# Substitutions in a nanobody designed against a tail assembly protein

Target, a tail assembly protein or one domain of it: MTAETDDKVVVRMEDLRRLGYCSGGVRAFFARRNMDYGAFLRDGIGEDELRATGDGMALAAIEEARNGRK

Starting nanobody (VHH): QVQLQESGGGLVQPGGSLRLSCTASESISSFSYMGWYRQISGKERELVARIFISLDPPDYSDSVKGRFTITRDNTKNTVYLQMNSLKRGDTAVYYCNAELVRGGRIINIWGQGTQVTVSS

Co-folded model of the target and the binder:
Amino acid sequence: MTAETDDKVVVRMEDLRRLGYCSGGVRAFFARRNMDYGAFLRDGIGEDELRATGDGMALAAIEEARNGRK
Amino acid sequence: QVQLQESGGGLVQPGGSLRLSCTASESISSFSYMGWYRQISGKERELVARIFISLDPPDYSDSVKGRFTITRDNTKNTVYLQMNSLKRGDTAVYYCNAELVRGGRIINIWGQGTQVTVSS
Repeated sequence: MTAETDDKVVVRMEDLRRLGYCSGGVRAFFARRNMDYGAFLRDGIGEDELRATGDGMALAAIEEARNGRK
Repeated sequence: QVQLQESGGGLVQPGGSLRLSCTASESISSFSYMGWYRQISGKERELVARIFISLDPPDYSDSVKGRFTITRDNTKNTVYLQMNSLKRGDTAVYYCNAELVRGGRIINIWGQGTQVTVSS
């Protein structure tokens, strides 16, 4: 059974740049949580993993990826 | 194509324990999460537990908190679901589930399911 969840977003660095987040701060955020920054730059990060952090800036990033790419 | 192989289901009496295993066909260190859903007969599939690759705590449904524990062994590409204090209401097919992100796309993977039956 192969179900794609098209309603979930993948957050990429360009979404964070639109929010004004700096790359140094993003790298530090990933490092604090043992999240792979290199993989993020290559592939993006899914909203469920980012939401699990509970961080307000991460939640804003998900919303930007969902609504700001239009 | 990533595949998930479940094992450990079976028949158990109320109050008993089971351990489910799910092994991925490739390294799980790059997955977003792995976990377990279950389908109780006549109901929609529901989340039971999932464990993230990050340091964030596992996510559990309210109905299993305190009774079930999910753990991960990256060296074996395996996640385990320890199910204690089993109740008749836990009877379901348990599906291993994984999510990974490749090239900006979410890939969701499901196992075939393993039956857990709690009956006296």

Residues were numbered sequentially along each chain, not by an antibody scheme. In the starting model, the binder's CDR1 and CDR2 loops met a largely helical target surface comprising Asp48, Glu49, Ala52 and the stretch from Arg33 to Met35. CDR3 lay against target Lys8, Val10 and Asp43, and the framework touched target Met1. Nothing was measured in a laboratory: every structure was predicted, and each effect was judged from the computed interface.

Round 1. Binder Arg102→Glu reversed the charge of a CDR3 residue that only grazed target Asp43. Predicted affinity stood below that of the starting design, which was kept. The variant could not be placed reliably on the target. Repulsion between the new carboxylate and target Asp43 was a plausible cause.

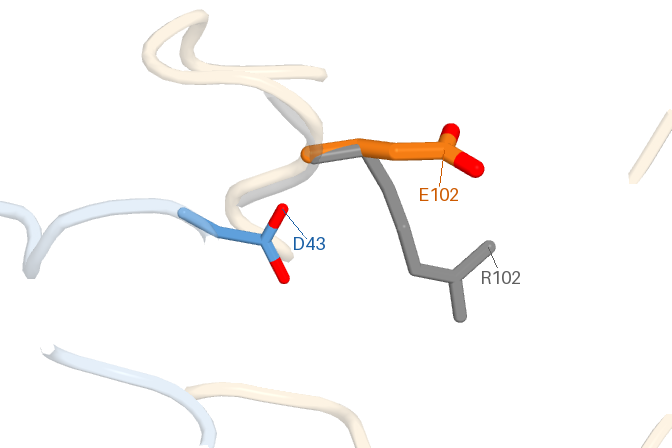
Binder Arg102→Glu, with the old side chain in gray, the new one in orange and target Asp43 in blue. Only one of the repeated predictions is pictured each time, with dashes for its possible hydrogen bonds; the discussion ignores those that don't recur across predictions.

Round 2. Binder Tyr33→Phe removed the hydroxyl from a CDR1 residue that hydrogen-bonded to target Lys8 and rested against target Asp48. Modelled binding improved, and the substitution was carried forward. The ring still met target Asp48, but the hydrogen bond was gone, as were binder Glu99's salt bridge to target Lys8 and binder Ser32's packing against target Glu49. These losses did not explain the gain, although the hydroxyl may have cost more to desolvate than its bond repaid.

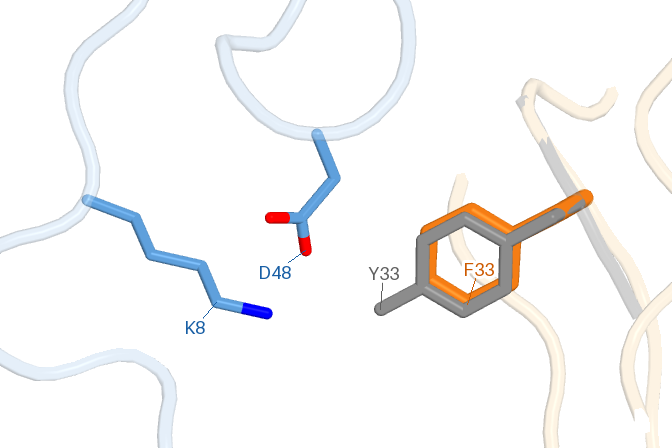
Binder Tyr33→Phe beside target Lys8 and Asp48.

Round 3. Binder Asn108→Asp introduced a negative charge where CDR3 touched target Thr5. With it in place, predicted binding stayed about level, and the substitution was not retained. The aspartate made no lasting target contact, while binder Glu99 regained its salt bridge to target Lys8. The two changes may have offset each other, or both mattered little.

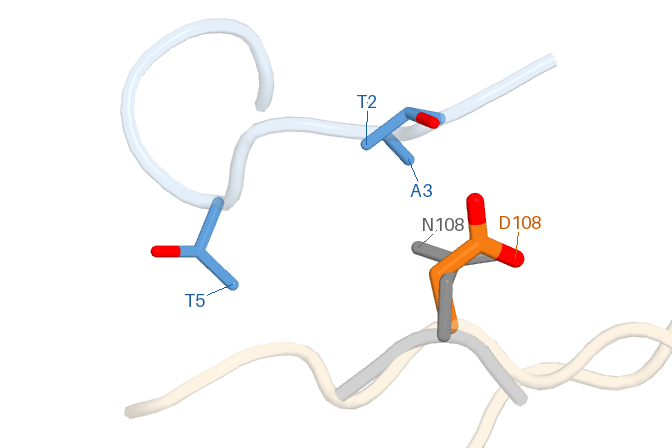
Binder Asn108→Asp with target Thr2, Ala3 and Thr5.

Round 4. Binder Gly103→Ile added a branched side chain where the CDR3 backbone hydrogen-bonded to target Asp43. Computed affinity stood far below that of the best design so far, and no dependable binding pose emerged. The loop probably needed glycine's small size or backbone freedom to make that bond.

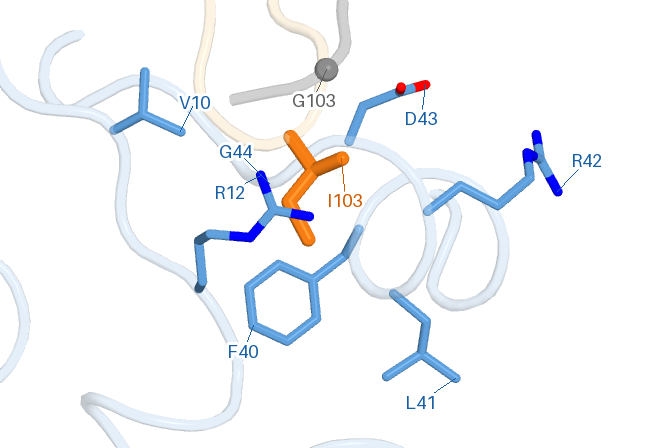
Binder Gly103→Ile, overlaid on the earlier design's pose, with target Val10, Arg12 and Phe40 through Gly44.

Round 5. Binder Ser54→Gly removed a small CDR2 side chain that sat against target Met35. The predicted consequence was weaker binding. Glycine only brushed target Arg33, Asn34 and Met35. Binder Ser32 again packed against target Glu49 and binder Glu99 again paired with target Lys8, but these contacts apparently did not make up for the lost packing or a looser loop.

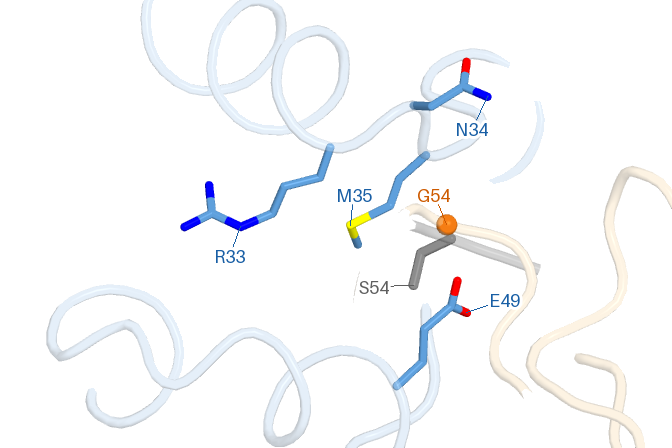
Binder Ser54→Gly near target Arg33, Asn34, Met35 and Glu49.

Round 6. Binder Phe52→Leu replaced a CDR2 ring that lay on target Glu49 and Ala52. With leucine there, modelled binding fell, and the binder's placement became uncertain. The smaller side chain probably covered this helical surface less well than the flat ring had.

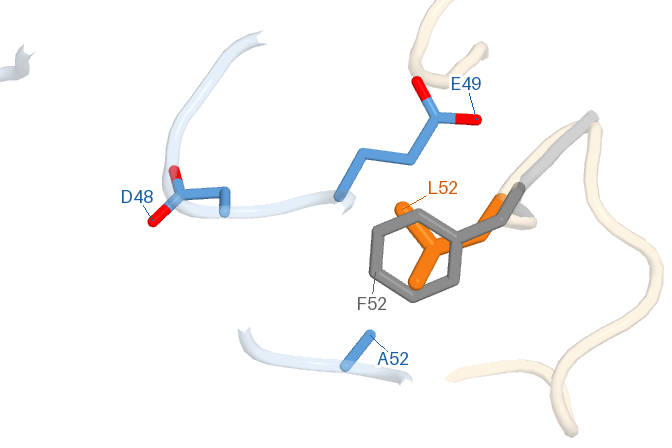
Binder Phe52→Leu with target Asp48, Glu49 and Ala52.

Round 7. Binder Ser32→Asn exchanged a hydroxyl for a larger amide at a CDR1 position that hydrogen-bonded to target Glu49. Predicted affinity lay far below that of the best design so far, with no reliable complex to inspect. Asparagine can also donate hydrogen bonds, so its size or geometry was the likelier problem.

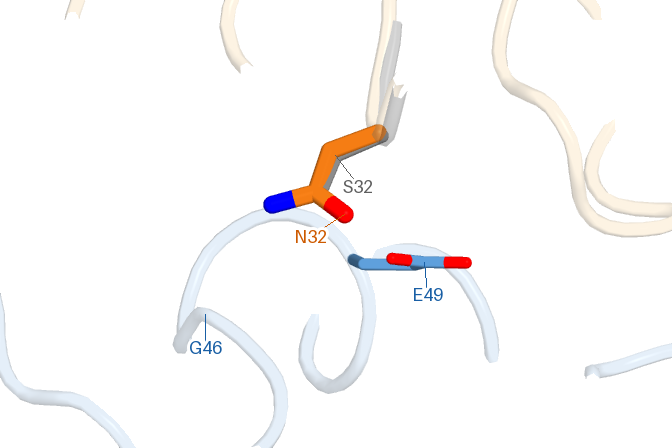
Binder Ser32→Asn, superposed on the earlier design's pose, beside target Gly46 and Glu49.

Round 8. Binder Phe31→Leu in CDR1 and Gly104→Tyr in CDR3 were made together. The phenylalanine had no persistent target contact, and the glycine shared a backbone-to-backbone hydrogen bond with target Asp43. Predicted binding improved greatly, and both substitutions were carried forward. Binder Leu31 likewise made no lasting contact. Binder Tyr104 kept the backbone bond, packed against target Val10, Arg12, Arg42, Asp43 and Gly44, and hydrogen-bonded to the backbone of target Leu41. Binder Leu55 gained contact with target Met35 and Ala52 while losing its packing against target Asn34 and its backbone bond to target Arg33. Binder Asp56 lost its salt bridge to that arginine, and binder Ile106 reached target Thr5. The tyrosine's broad contact offered a plausible explanation, but neither substitution was tested alone.

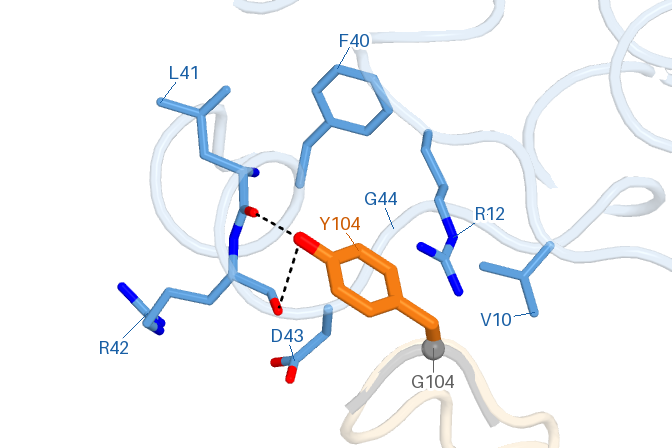
Binder Gly104→Tyr with target Val10, Arg12 and Phe40 through Gly44.

Round 9. Binder Ser32→Lys put a long, positive side chain in place of the serine bonded to target Glu49. With lysine present, computed binding fell sharply, and the pose was unresolved. A complementary charge was evidently not enough. Together with the asparagine result, this suggested room for only a short side chain.

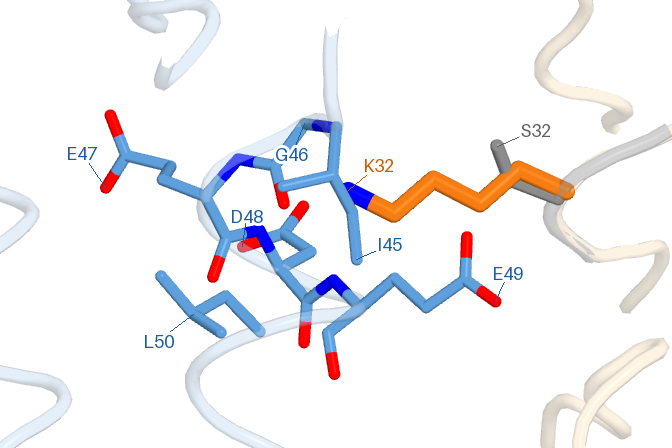
Binder Ser32→Lys, laid onto the earlier design's pose, with target Ile45 through Leu50.

Round 10. Binder Tyr104→Pro replaced the residue that spanned target Val10, Arg12 and Leu41 through Gly44. Expected affinity stood far below that of the best design so far, and the variant had no trustworthy pose. Proline lacks both the aromatic ring and a backbone NH, so it probably sacrificed packing and disturbed the backbone pairing with target Asp43.

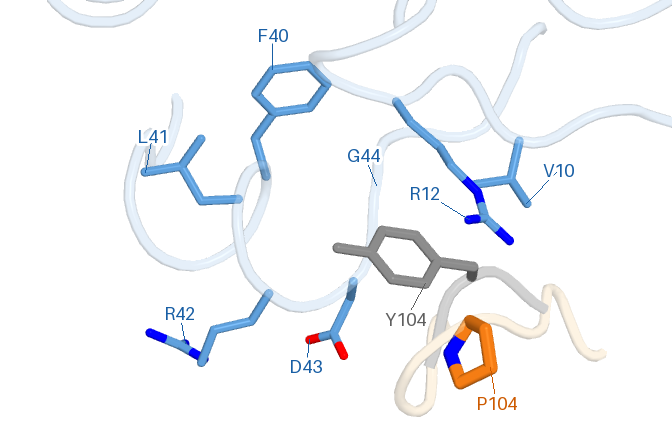
Binder Tyr104→Pro, overlaid on the earlier design's pose, near target Val10, Arg12 and Phe40 through Gly44.

Round 11. Binder Ile107→Glu placed a charge at a hydrophobic CDR3 position with no consistent target contact. Modelled binding worsened greatly, leaving no well-defined complex. Direct contacts did not explain this. The isoleucine may have supported the loop's shape, or the added charge may have been unfavorable near target Glu4.

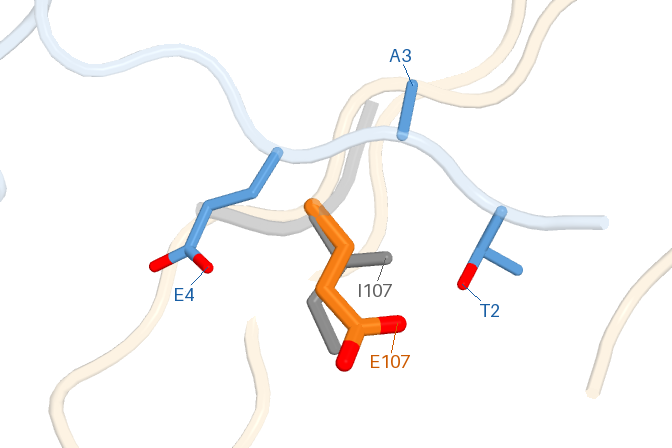
Binder Ile107→Glu, superposed on the earlier design's pose, with target Thr2, Ala3 and Glu4.

Round 12. Binder Tyr104→Glu exchanged the ring lying against target Val10, Arg12 and Arg42 through Gly44 for an acidic side chain. With glutamate in place, predicted binding fell steeply, and no reliable pose was found. Unlike proline, glutamate retained a backbone NH. The loss therefore pointed to missing ring contacts or repulsion from target Asp43, despite the two target arginines nearby.

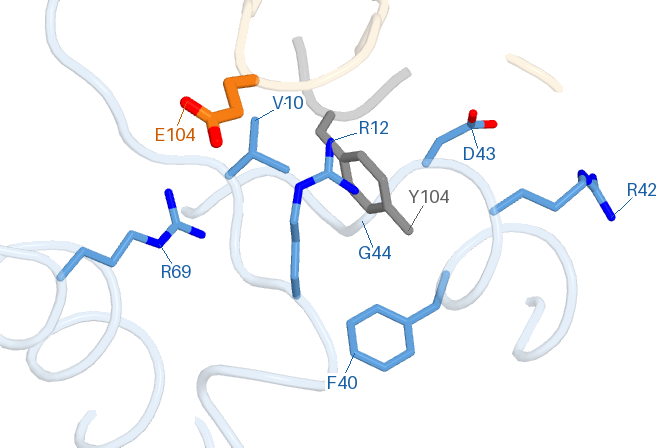
Binder Tyr104→Glu with target residues including Val10, Arg12, Arg42 and Asp43.

Round 13. Binder Arg105→Phe put an aromatic ring at a CDR3 position in only glancing contact with target Val10. Computed affinity stood far below that of the best design so far, and the binding geometry was uncertain. So slight a contact did not account for the drop. The positive charge may have helped near target Glu4.

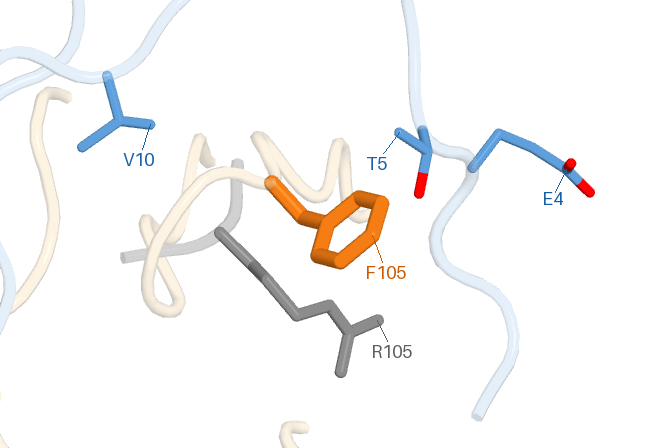
Binder Arg105→Phe beside target Glu4, Thr5 and Val10.

Round 14. Binder Ile106→Gln introduced a polar amide where CDR3 nestled against target Thr5, Lys8 and Val10. The predicted result was much weaker binding, without a dependable pose. Glutamine was probably a poor match for the nonpolar surface offered by the target's valine and the hydrocarbon stem of its lysine.

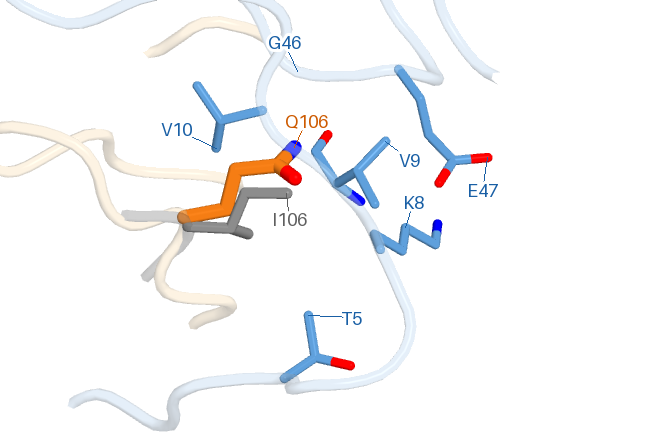
Binder Ile106→Gln, laid onto the earlier design's pose, near target Thr5, Lys8, Val9 and Val10.

Round 15. Binder Ser54→Ile enlarged the CDR2 side chain touching target Met35. With isoleucine there, modelled binding fell sharply, and the binder could not be positioned with confidence. Crowding was a likely cause. Since glycine had also fared worse, the position appeared to prefer a small side chain to either a bulky one or none.

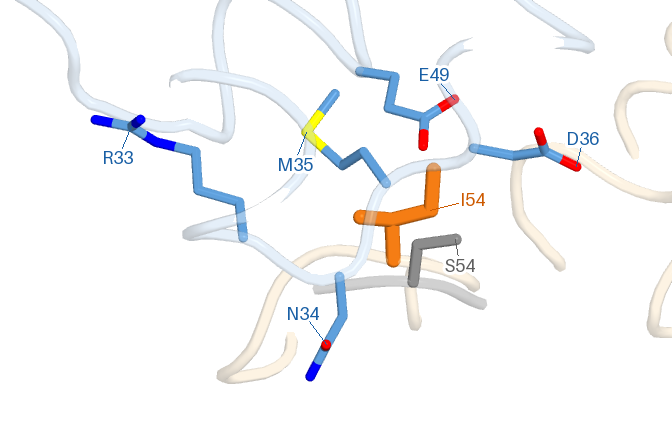
Binder Ser54→Ile, overlaid on the earlier design's pose, with target Arg33 through Asp36 and Glu49.

Round 16. Binder Pro57→Val replaced a CDR2 proline that made no sustained contact with the target. Predicted affinity stood above that of the best design so far, and the substitution was kept. Valine made no sustained contact either, and binder Ile106 no longer rested against target Thr5. The contacts left the gain unexplained, though releasing proline's backbone constraint may have let CDR2 settle more favorably.

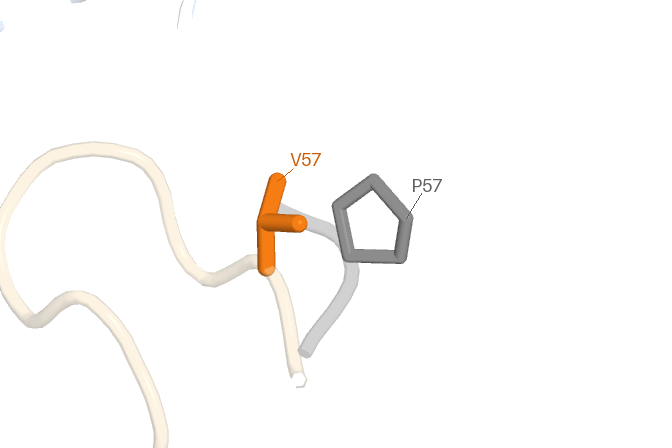
Binder Pro57→Val, with no target residue close enough to be drawn.

The best design overall came from round 16 and carried binder Phe31→Leu, Tyr33→Phe, Pro57→Val and Gly104→Tyr. Its interface was modelled with confidence, and its predicted binding was far better than that of the starting nanobody.

Final nanobody: QVQLQESGGGLVQPGGSLRLSCTASESISSLSFMGWYRQISGKERELVARIFISLDVPDYSDSVKGRFTITRDNTKNTVYLQMNSLKRGDTAVYYCNAELVRGYRIINIWGQGTQVTVSS

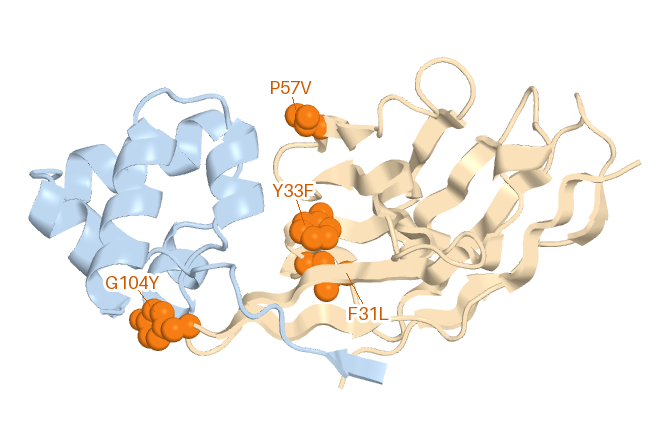
The whole final complex, with the target in pale blue, the binder in pale orange and side chains that differ from the start as orange spheres.

Overall, the predictions favored a binder that engaged two patches. Around target Val10 and Asp43, they favored glycine at binder position 103, a tyrosine at 104 that combined broad packing with hydrogen bonds to the target backbone, and a hydrophobic isoleucine at 106. Binder Arg102, Arg105 and Ile107 were each preferred to the one alternative tried, and binder Arg105 formed a salt bridge with target Glu4 in the final model.

On the helical patch, they favored a short hydrogen-bond donor at binder position 32 facing target Glu49, an aromatic ring at binder 52 over target Asp48, Glu49 and Ala52, and a small serine at binder 54 against target Met35. Binder Arg50 paired with target Asp48 and binder Leu55 added packing, although neither was varied. Phenylalanine at binder 33 and valine at 57 were preferred for less clear reasons. In the binder, the predictions disfavored added bulk at 32, 54 and 103, glutamate at 102, 104 and 107, a polar amide at 106, and loss of the aromatic ring at 52 or 104.